The starting design is a 93-residue helical minibinder, modelled against the Slr1168 protein from Cyanophyceae.

Target sequence: MLTVTNYPHIRKIDDQPAHLERLPRIQVAHIVMDYLSHGWSVDEMCRQHPYLKPSEAYSAMGYYFDHQEEVDQQIQEQWQSIQEADSQPKSPFYSRLRSRGIL

Starting design: SNLTKKEKIDEKKFKEAAEEFEGIAKEAEKTGKGDLQVLIDLPVFLKVAKKTNHKKEAVKLAKKLSRMLGLTGLFKKIIKSFDPEIYKIYKQN

Here is the predicted structure of the unmutated complex.
């Protein structure tokens, strides 16, 4: 179910991660990780990501600070999935590299 | 050439892995799906880079793909977690 937010350019549907309305692939969690990991200002984020509009980046950061637990959980879940890859069946990419003697 | 036989083999292995990893990332960008799979495959690609001694080239490609996908923060975190030498190269470039 689509949820109306107080933040323009940000779309929230049911339990899906909040994301940009114009570019749904781009999650608020991804923008926040750029901020947390690099210490970038919005100006620097937009220089690094020419597809990103300043209004979208500011709105995503605003959403984050009002919804920190939600977004932090999304970041943590993505990180946990990445870390669990070593304890689960190997990816098709890994398998192909092994079969070709690359790994 | 100026490369030993082992270095030529390693270069070929690295280029094959890099081409495939880049293809995975480009497909994810094109379809809007598969970002998690790219993130899971990044350490696999970096393992090839480490074994073949192509760390600088791998970092260059990883940075390019991370900006294309909007995943630079997560790429940085993964690289930091994977290998301190590769992370040092990442920070310098």
């Amino acid at each position: 179910m689509l949820t109306v937010t107080n933040y323009p350019h940000i779309r929230k549907i049911d339990d899906q991660p909040a994301h940009l309305e114009r570019l749904p692939r781009i999650q608020v969690a991804h923008i926040v990780m750029d901020y947390l990991s690099h210490g970038w200002s919005v100006d620097e984020m937009c220089r690094q990501h020419p597809y990103l509009k300043p209004s979208e980046a500011y709105s995503a950061m605003g959403y984050y600070f009002d919804h920190q637990e939600e977004v932090d959980q999304q970041i943590q879940e993505q990180w946990q999935s990445i870390q669990e890859a070593d304890s689960q069946p190997k990816s098709p990419f890994y398998s192909r590299l092994r079969s070709r003697g690359i790994l | 050439s100026n490369l030993t036989k082992k270095e030529k083999i390693d270069e070929k292995k690295f280029k094959e892995a890099a081409e495939e990893f880049e293809g995975i990332a480009k497909e994810a960008e094109k379809t809007g799906k598969g970002d998690l799979q790219v993130l899971i495959d990044l350490p696999v690609f970096l393992k090839v880079a480490k074994k073949t001694n192509h760390k600088k080239e791998a970092v260059k490609l990883a940075k390019k793909l991370s900006r294309m996908l909007g995943l630079t923060g997560l790429f940085k975190k993964i690289i930091k977690s994977f290998d301190p030498e590769i992370y040092k190269i990442y920070k310098q470039n």

The binder's first two helices cover a hydrophobic patch formed by target F93, Y94, L97, I102 and L103, while binder E20 pairs with target R96 and R100. Helix 3 offers backbone hydrogen bonds to target R25 and H49, and helix 4 lies along target H30, M33, D34, H38 and W79. All structures and outcomes here come from computational prediction, and none from measurement.

Each trial makes substitutions in the best binder so far, called the parent, which is replaced only when a variant improves on it.

Problem: Binder D41 hydrogen-bonds to target S91 and rests against F93. What does removing its charge with D41->N do?

Solution: Predicted binding is reduced. N41 keeps both contacts, but binder F45 leaves target F93, and backbone bonds to target H49 and Y51 disappear. The cost may lie in those indirect changes.

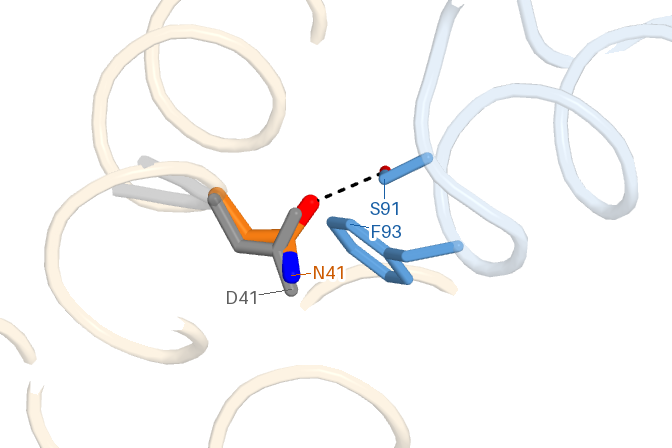
D41->N beside target S91 and F93, with the old side chain gray, the new one orange and target residues blue. These views use one predicted model apiece and draw its polar contacts as dashes; only those that persist from model to model count as bonds in the text.

Problem: Binder T72 bonds to target D34 and H38, G73's backbone bonds to target D34, and L74 touches target M33. How does T72->A + G73->Y + L74->F fare?

Solution: This is expected to be a weaker binder. The new rings reach target I75, Q78, W79 and I82, but A72 loses threonine's hydrogen bonds and binder residues 69 to 71 lose contacts. The added packing apparently cannot compensate.

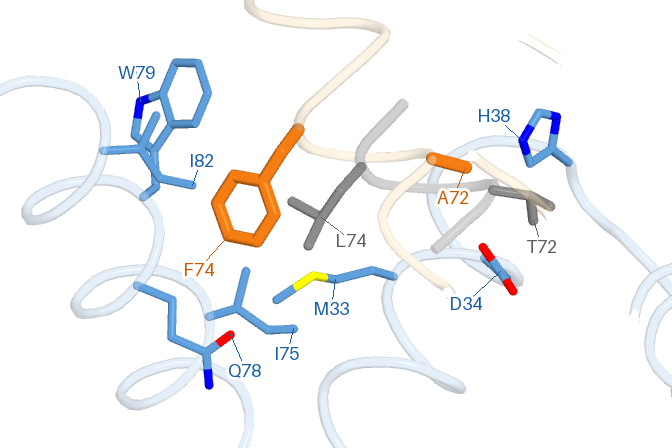
L74->F and T72->A with target M33, D34, H38 and W79.

Problem: Binder M68's backbone bonds to target R25, T72 bonds to target D34 and H38, and binder S81 touches target W79. What follows from M68->S + T72->Y + S81->V?

Solution: The trio is predicted to diminish binding. V81 still meets target W79, but S68 only grazes target R25, and Y72 trades its bonds for contact with target H49. Lost hydrogen bonding plausibly contributes.

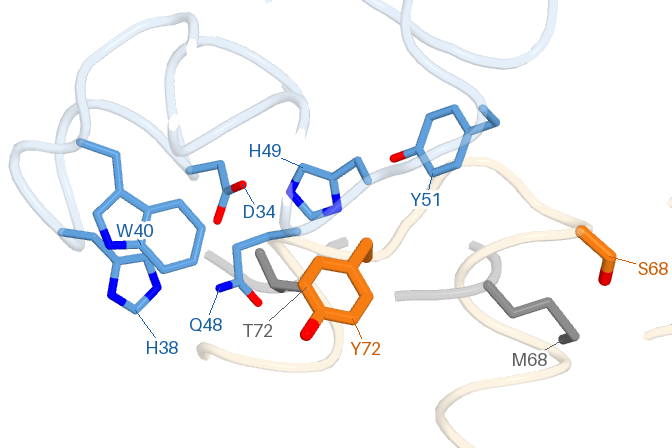
T72->Y and M68->S with target D34, H38 and H49.

Problem: Binder L74 touches target M33, while binder F14 and F82 have no consistent target contact. What about F14->W + L74->Y + F82->Y?

Solution: Predicted binding is improved, and this becomes the parent. Y74 lies against target H30, M33 and Q78 and hydrogen-bonds to Q78. A ring with a polar tip seems to suit this mixed surface, though W14 and Y82 could help from outside the interface.

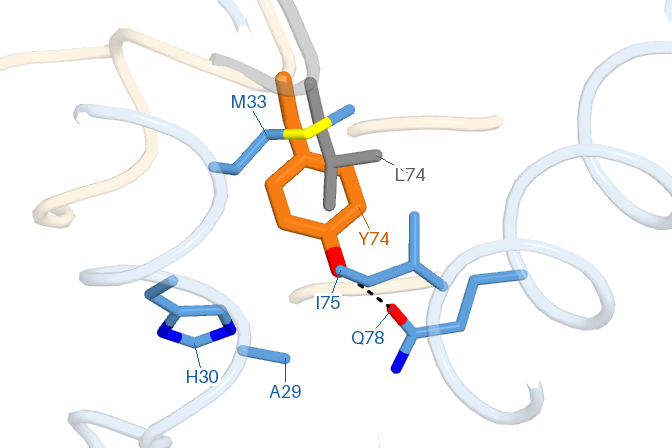
L74->Y with target H30, M33 and Q78.

Problem: Binder F21 and D41 both touch target F93, D41 also bonds to target S91, and binder M68 now just brushes target R25. What does F21->Y + D41->N + M68->I do?

Solution: It is predicted to strongly destabilize the complex. Y21 and N41 keep the old contacts, I68 has no steady partner, and backbone bonds to target S37 and H38 vanish. These changes do not readily explain so large a drop.

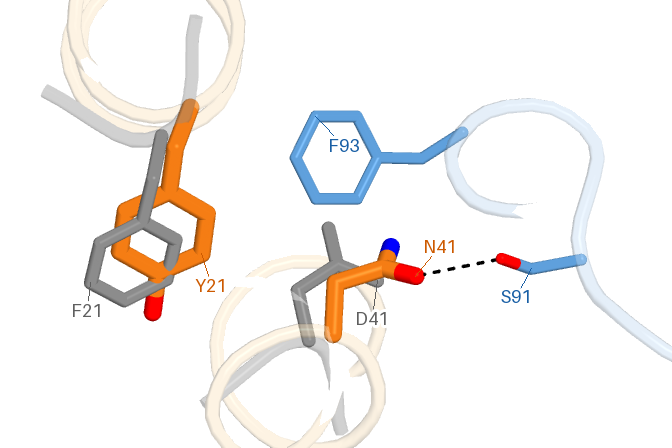
D41->N and F21->Y with target S91 and F93.

Problem: Binder I40 sits against target I82 and A85. What if it changes alongside the same pair, in F21->Y + I40->K + D41->N?

Solution: This combination is predicted to boost binding and is carried forward. K40 still touches target I82, which binder Y74 now reaches too. Comparison with the previous trial points to gaining K40, keeping M68 or both, although the contacts offer little explanation.

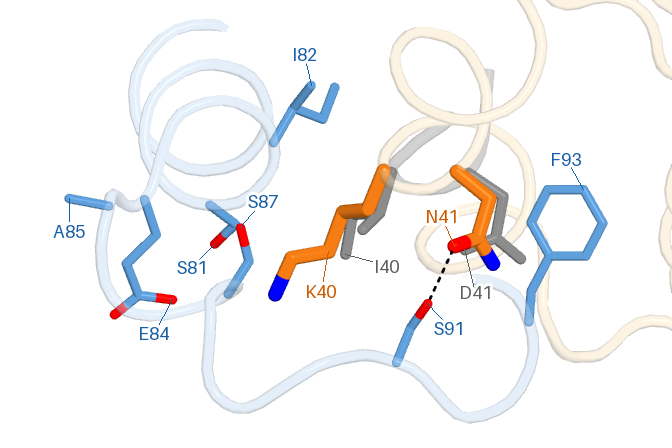
I40->K and D41->N with target I82, A85, S91 and F93.

Problem: Binder E16 touches target I102, Y21 touches target F93, and Y74 bonds to target Q78. How does E16->D + Y21->R + Y74->F compare?

Solution: Predicted binding is greatly reduced, and the binder cannot be placed reliably. Putting a charge beside target F93 and removing the hydroxyl that bonds to Q78 are both possible causes.

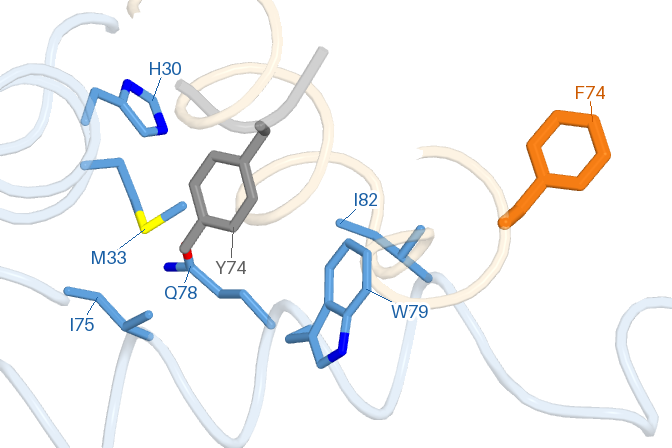
Y74->F laid onto the parent's pose, with target H30, M33 and Q78.

Problem: Binder T72 bonds to target D34 and H38 and now nestles against W40 and H49. What is the effect of T72->I alone?

Solution: A weaker binder is expected. I72 keeps the packing but makes none of the hydrogen bonds, suggesting that this site prefers a polar group to extra hydrocarbon.

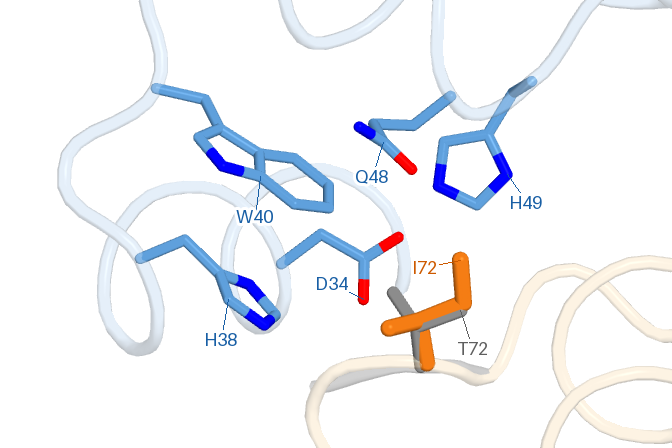
T72->I with target D34, H38, W40 and H49.

Problem: Binder E20 pairs with target R96 and R100, G70's backbone bonds to target Y51, and T72 bonds to target D34 and H38. What comes of E20->P + G70->N + T72->H?

Solution: Predicted binding falls sharply, leaving no dependable model of the complex. Proline removes the charge and may disturb helix 1, while the other two substitutions may crowd the start of helix 4.

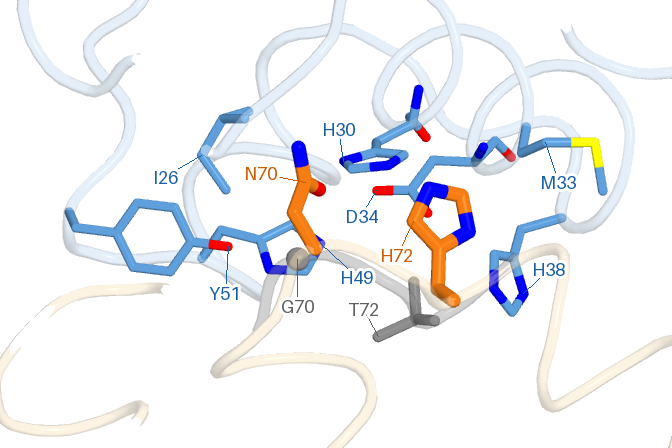
T72->H and G70->N laid onto the parent's pose, with target D34, H38 and Y51.

Problem: Binder K40 touches target I82, V44 meets target F93 and Y94, and Y90 grazes target H38. What does K40->M + V44->A + Y90->S do?

Solution: It is predicted to diminish binding greatly, and the binder's position becomes uncertain. Alanine may leave a gap at the aromatic patch, though the three effects cannot be separated.

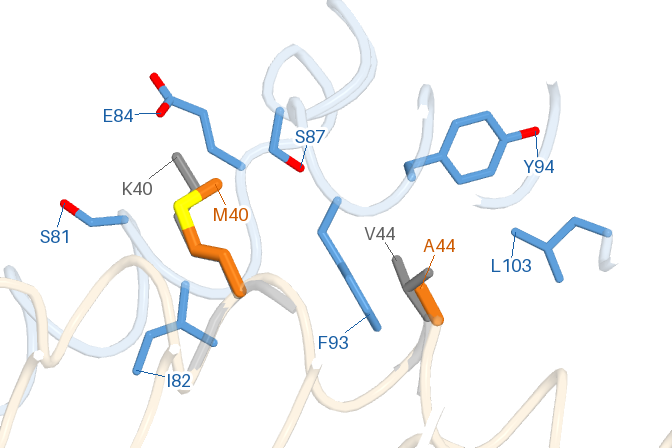
K40->M and V44->A laid onto the parent's pose, with target I82, F93 and Y94.

Problem: Binder A28 brushes target R25, F45 touches target F93, and Y74 lies among target H30, M33, Q78 and I82. How about A28->K + F45->L + Y74->D?

Solution: The variant is expected to be a much weaker binder, with no clear docking arrangement. A likely culprit is D74, which puts a short, charged side chain where a ring covered target M33.

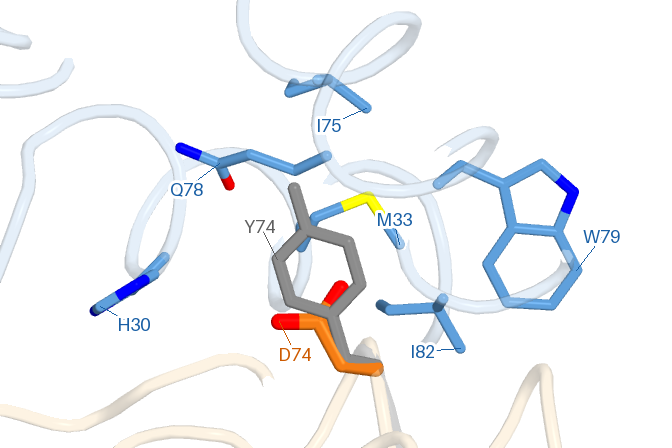
Y74->D laid onto the parent's pose, with target H30, M33, Q78 and I82.

Problem: Binder L39 rests on target I82, N41 contacts target S91 and F93, and Y90 skims target H38. What happens with L39->A + N41->R + Y90->L?

Solution: Predicted binding is again much reduced, without a trustworthy structure to inspect. Alanine may give up useful packing, and arginine may be too long for the space beside target S91.

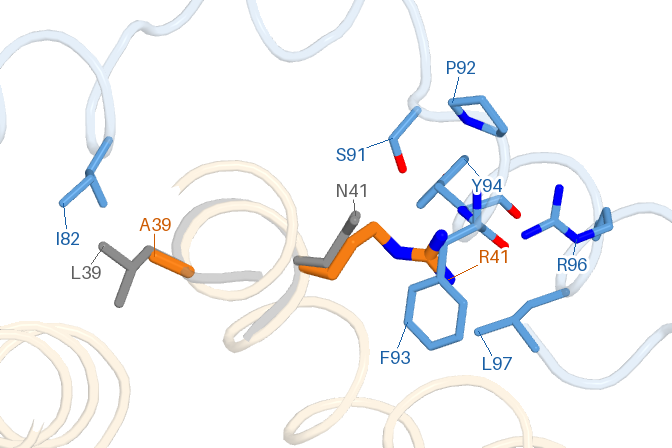
N41->R and L39->A laid onto the parent's pose, with target I82, S91 and F93.

Problem: Binder N41 bonds to target S91, L69's backbone to target R25, and T72 to target D34 and H38. Where does N41->V + L69->N + T72->R lead?

Solution: It is predicted to destabilize the complex severely. R72 finds new hydrogen bonds to target Q48, but all the original bonds go, along with backbone bonds to target H49 and Y51. One new partner probably cannot replace that network.

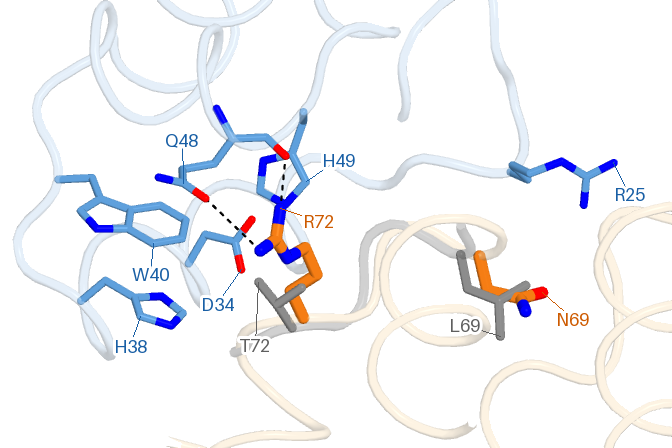
T72->R and L69->N with target R25, D34, H38 and Q48.

Problem: Binder L36 lightly touches target S81 and I82, V44 meets target F93 and Y94, and L71 contacts target H30. What does L36->S + V44->F + L71->S bring?

Solution: Predicted binding drops steeply. F44 keeps valine's partners without adding any, and neither serine holds a steady contact. Lost hydrophobic packing and crowding at position 44 may both matter.

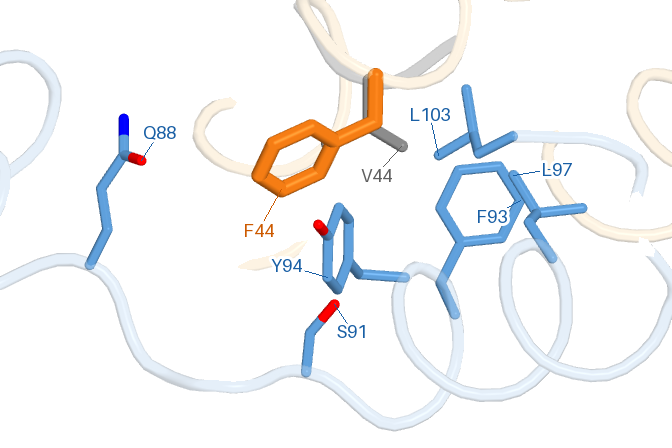
V44->F with target F93, Y94, L97 and L103.

Problem: Binder Y74 contacts target H30, M33 and I82 and bonds to Q78. How does another polar side chain, Y74->Q, compare?

Solution: Predicted binding is reduced. Q74 retains target H30 and M33 but loses Q78 and I82. This single substitution suggests that tyrosine's reach and broad ring matter beyond polarity alone.

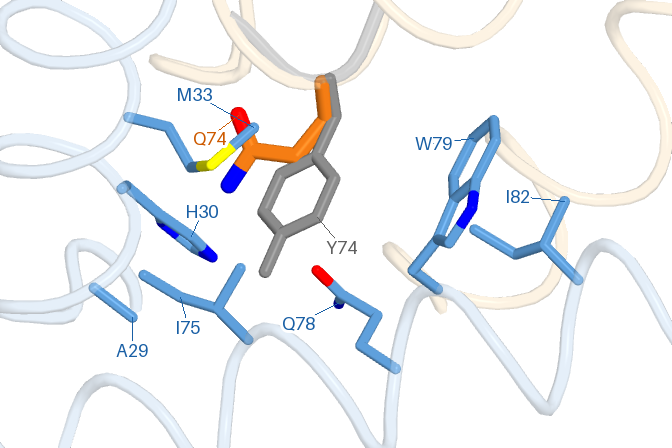
Y74->Q with target H30, M33, Q78 and I82.

Problem: Binder G32 grazes target R25, V44 sits on target F93 and Y94, and I78 meets target W79 and I82. What results from G32->D + V44->W + I78->Y?

Solution: A far weaker binder is expected, and no convincing placement emerges. The two large rings may overfill sites that smaller branched side chains already fit.

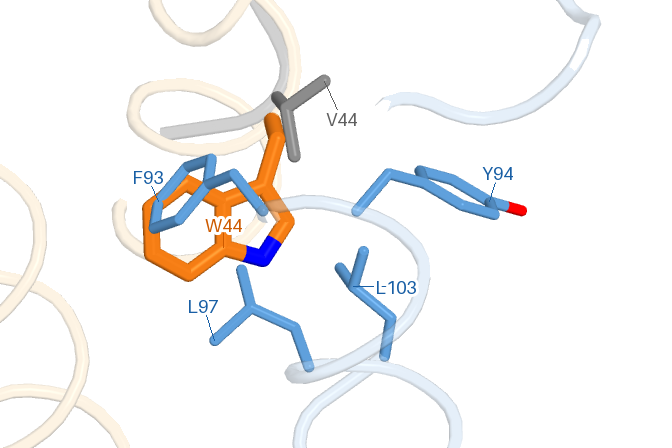
V44->W laid onto the parent's pose, with target F93, Y94, L97 and L103.

Problem: Binder P43 lies in helix 2 without a lasting target contact. What does P43->L do?

Solution: It is predicted to stabilize the complex and joins the parent. L43 reaches target I82, although binder Y74 lets go of that residue. Leucine probably adds hydrophobic contact, and removing proline may also steady the helix.

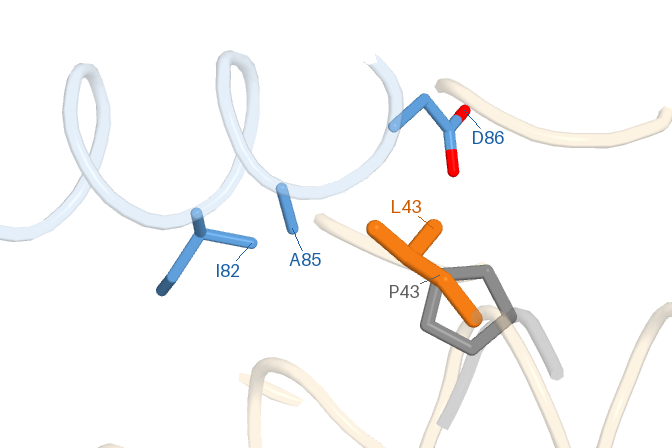
P43->L with target I82, A85 and D86.

Problem: Binder E16 touches target I102, G73's backbone bonds to target D34 and S37, and Y74 bonds to target Q78. How does E16->I + G73->N + Y74->L fare?

Solution: Predicted binding is greatly reduced. I16 adds contact with target R100, but N73 loses both backbone bonds, L74 loses target Q78, and binder T72 stops bonding to target H38. Glycine may be what lets helix 4 approach so closely.

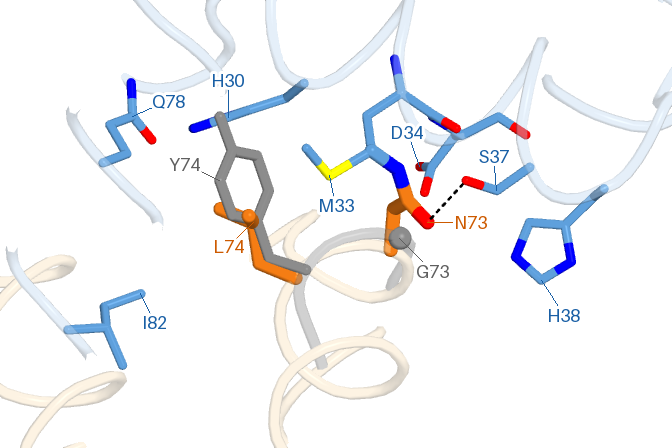
G73->N and Y74->L with target M33, D34, S37 and Q78.

Problem: Binder F45 now only skims target F93, T72 bonds to target D34 and H38, and binder K91 has no regular target partner. What about F45->L + T72->S + K91->L?

Solution: This is expected to be a stronger binder, and all three are kept. S72 gives up threonine's side-chain bonds but retains a backbone bond to target H38 and contact with W40. Neither leucine gains a contact, but binder Y90 now leans on target H38 and bonds to it. The smaller serine may make room for that, though no substitution is isolated here.

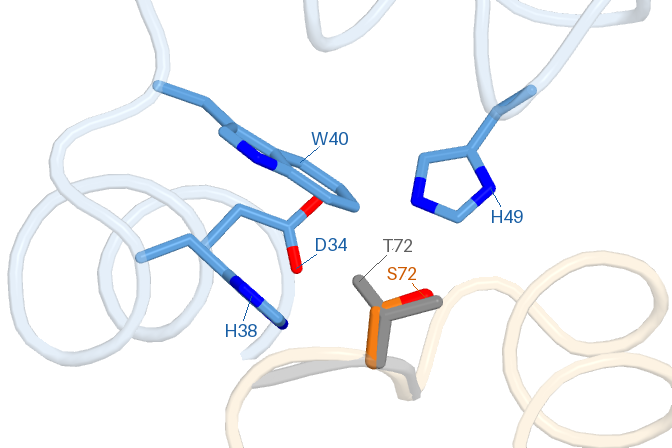
T72->S with target D34, H38, W40 and H49.

That variant is the best overall, with predicted binding far better than the start. It carries F14->W + F21->Y + I40->K + D41->N + P43->L + F45->L + T72->S + L74->Y + F82->Y + K91->L.

Final design: SNLTKKEKIDEKKWKEAAEEYEGIAKEAEKTGKGDLQVLKNLLVLLKVAKKTNHKKEAVKLAKKLSRMLGLSGYFKKIIKSYDPEIYKIYLQN

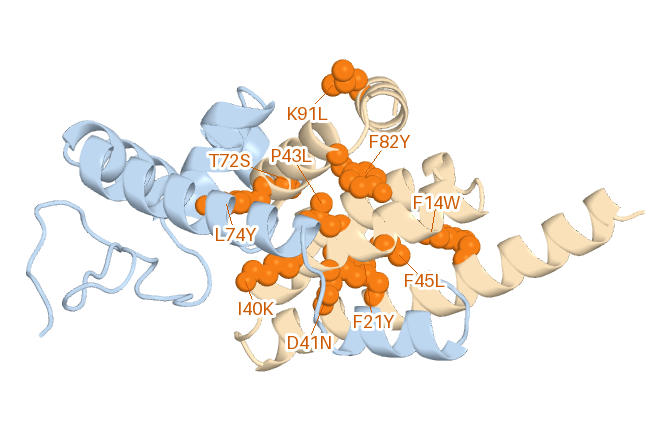
The final complex, with the target pale blue, the binder pale orange and side chains that differ from the start as orange spheres.

For this target, the predictions favor tyrosine at binder position 74, covering target H30 and M33 while bonding to Q78. Just before it, they favor a small polar residue at 72 and glycines at 70 and 73, where the backbone makes the hydrogen bonds. Target I82 and W79 suit aliphatic partners at binder positions 39, 43 and 78, with the clearest evidence for L43.

Around target F93, the favored binder keeps a ring at 21, a compact valine at 44 and a short hydrogen-bonding side chain at 41, with binder E20 answering the nearby target arginines. The predictions argue against bulky residues at 44, 72 or 73, against replacing Y74, and against trimming the hydrophobic side chains at 36, 39, 44 or 71. Most of those cautions come from combined substitutions, so they are less certain than the single-substitution results at 43, 72 and 74.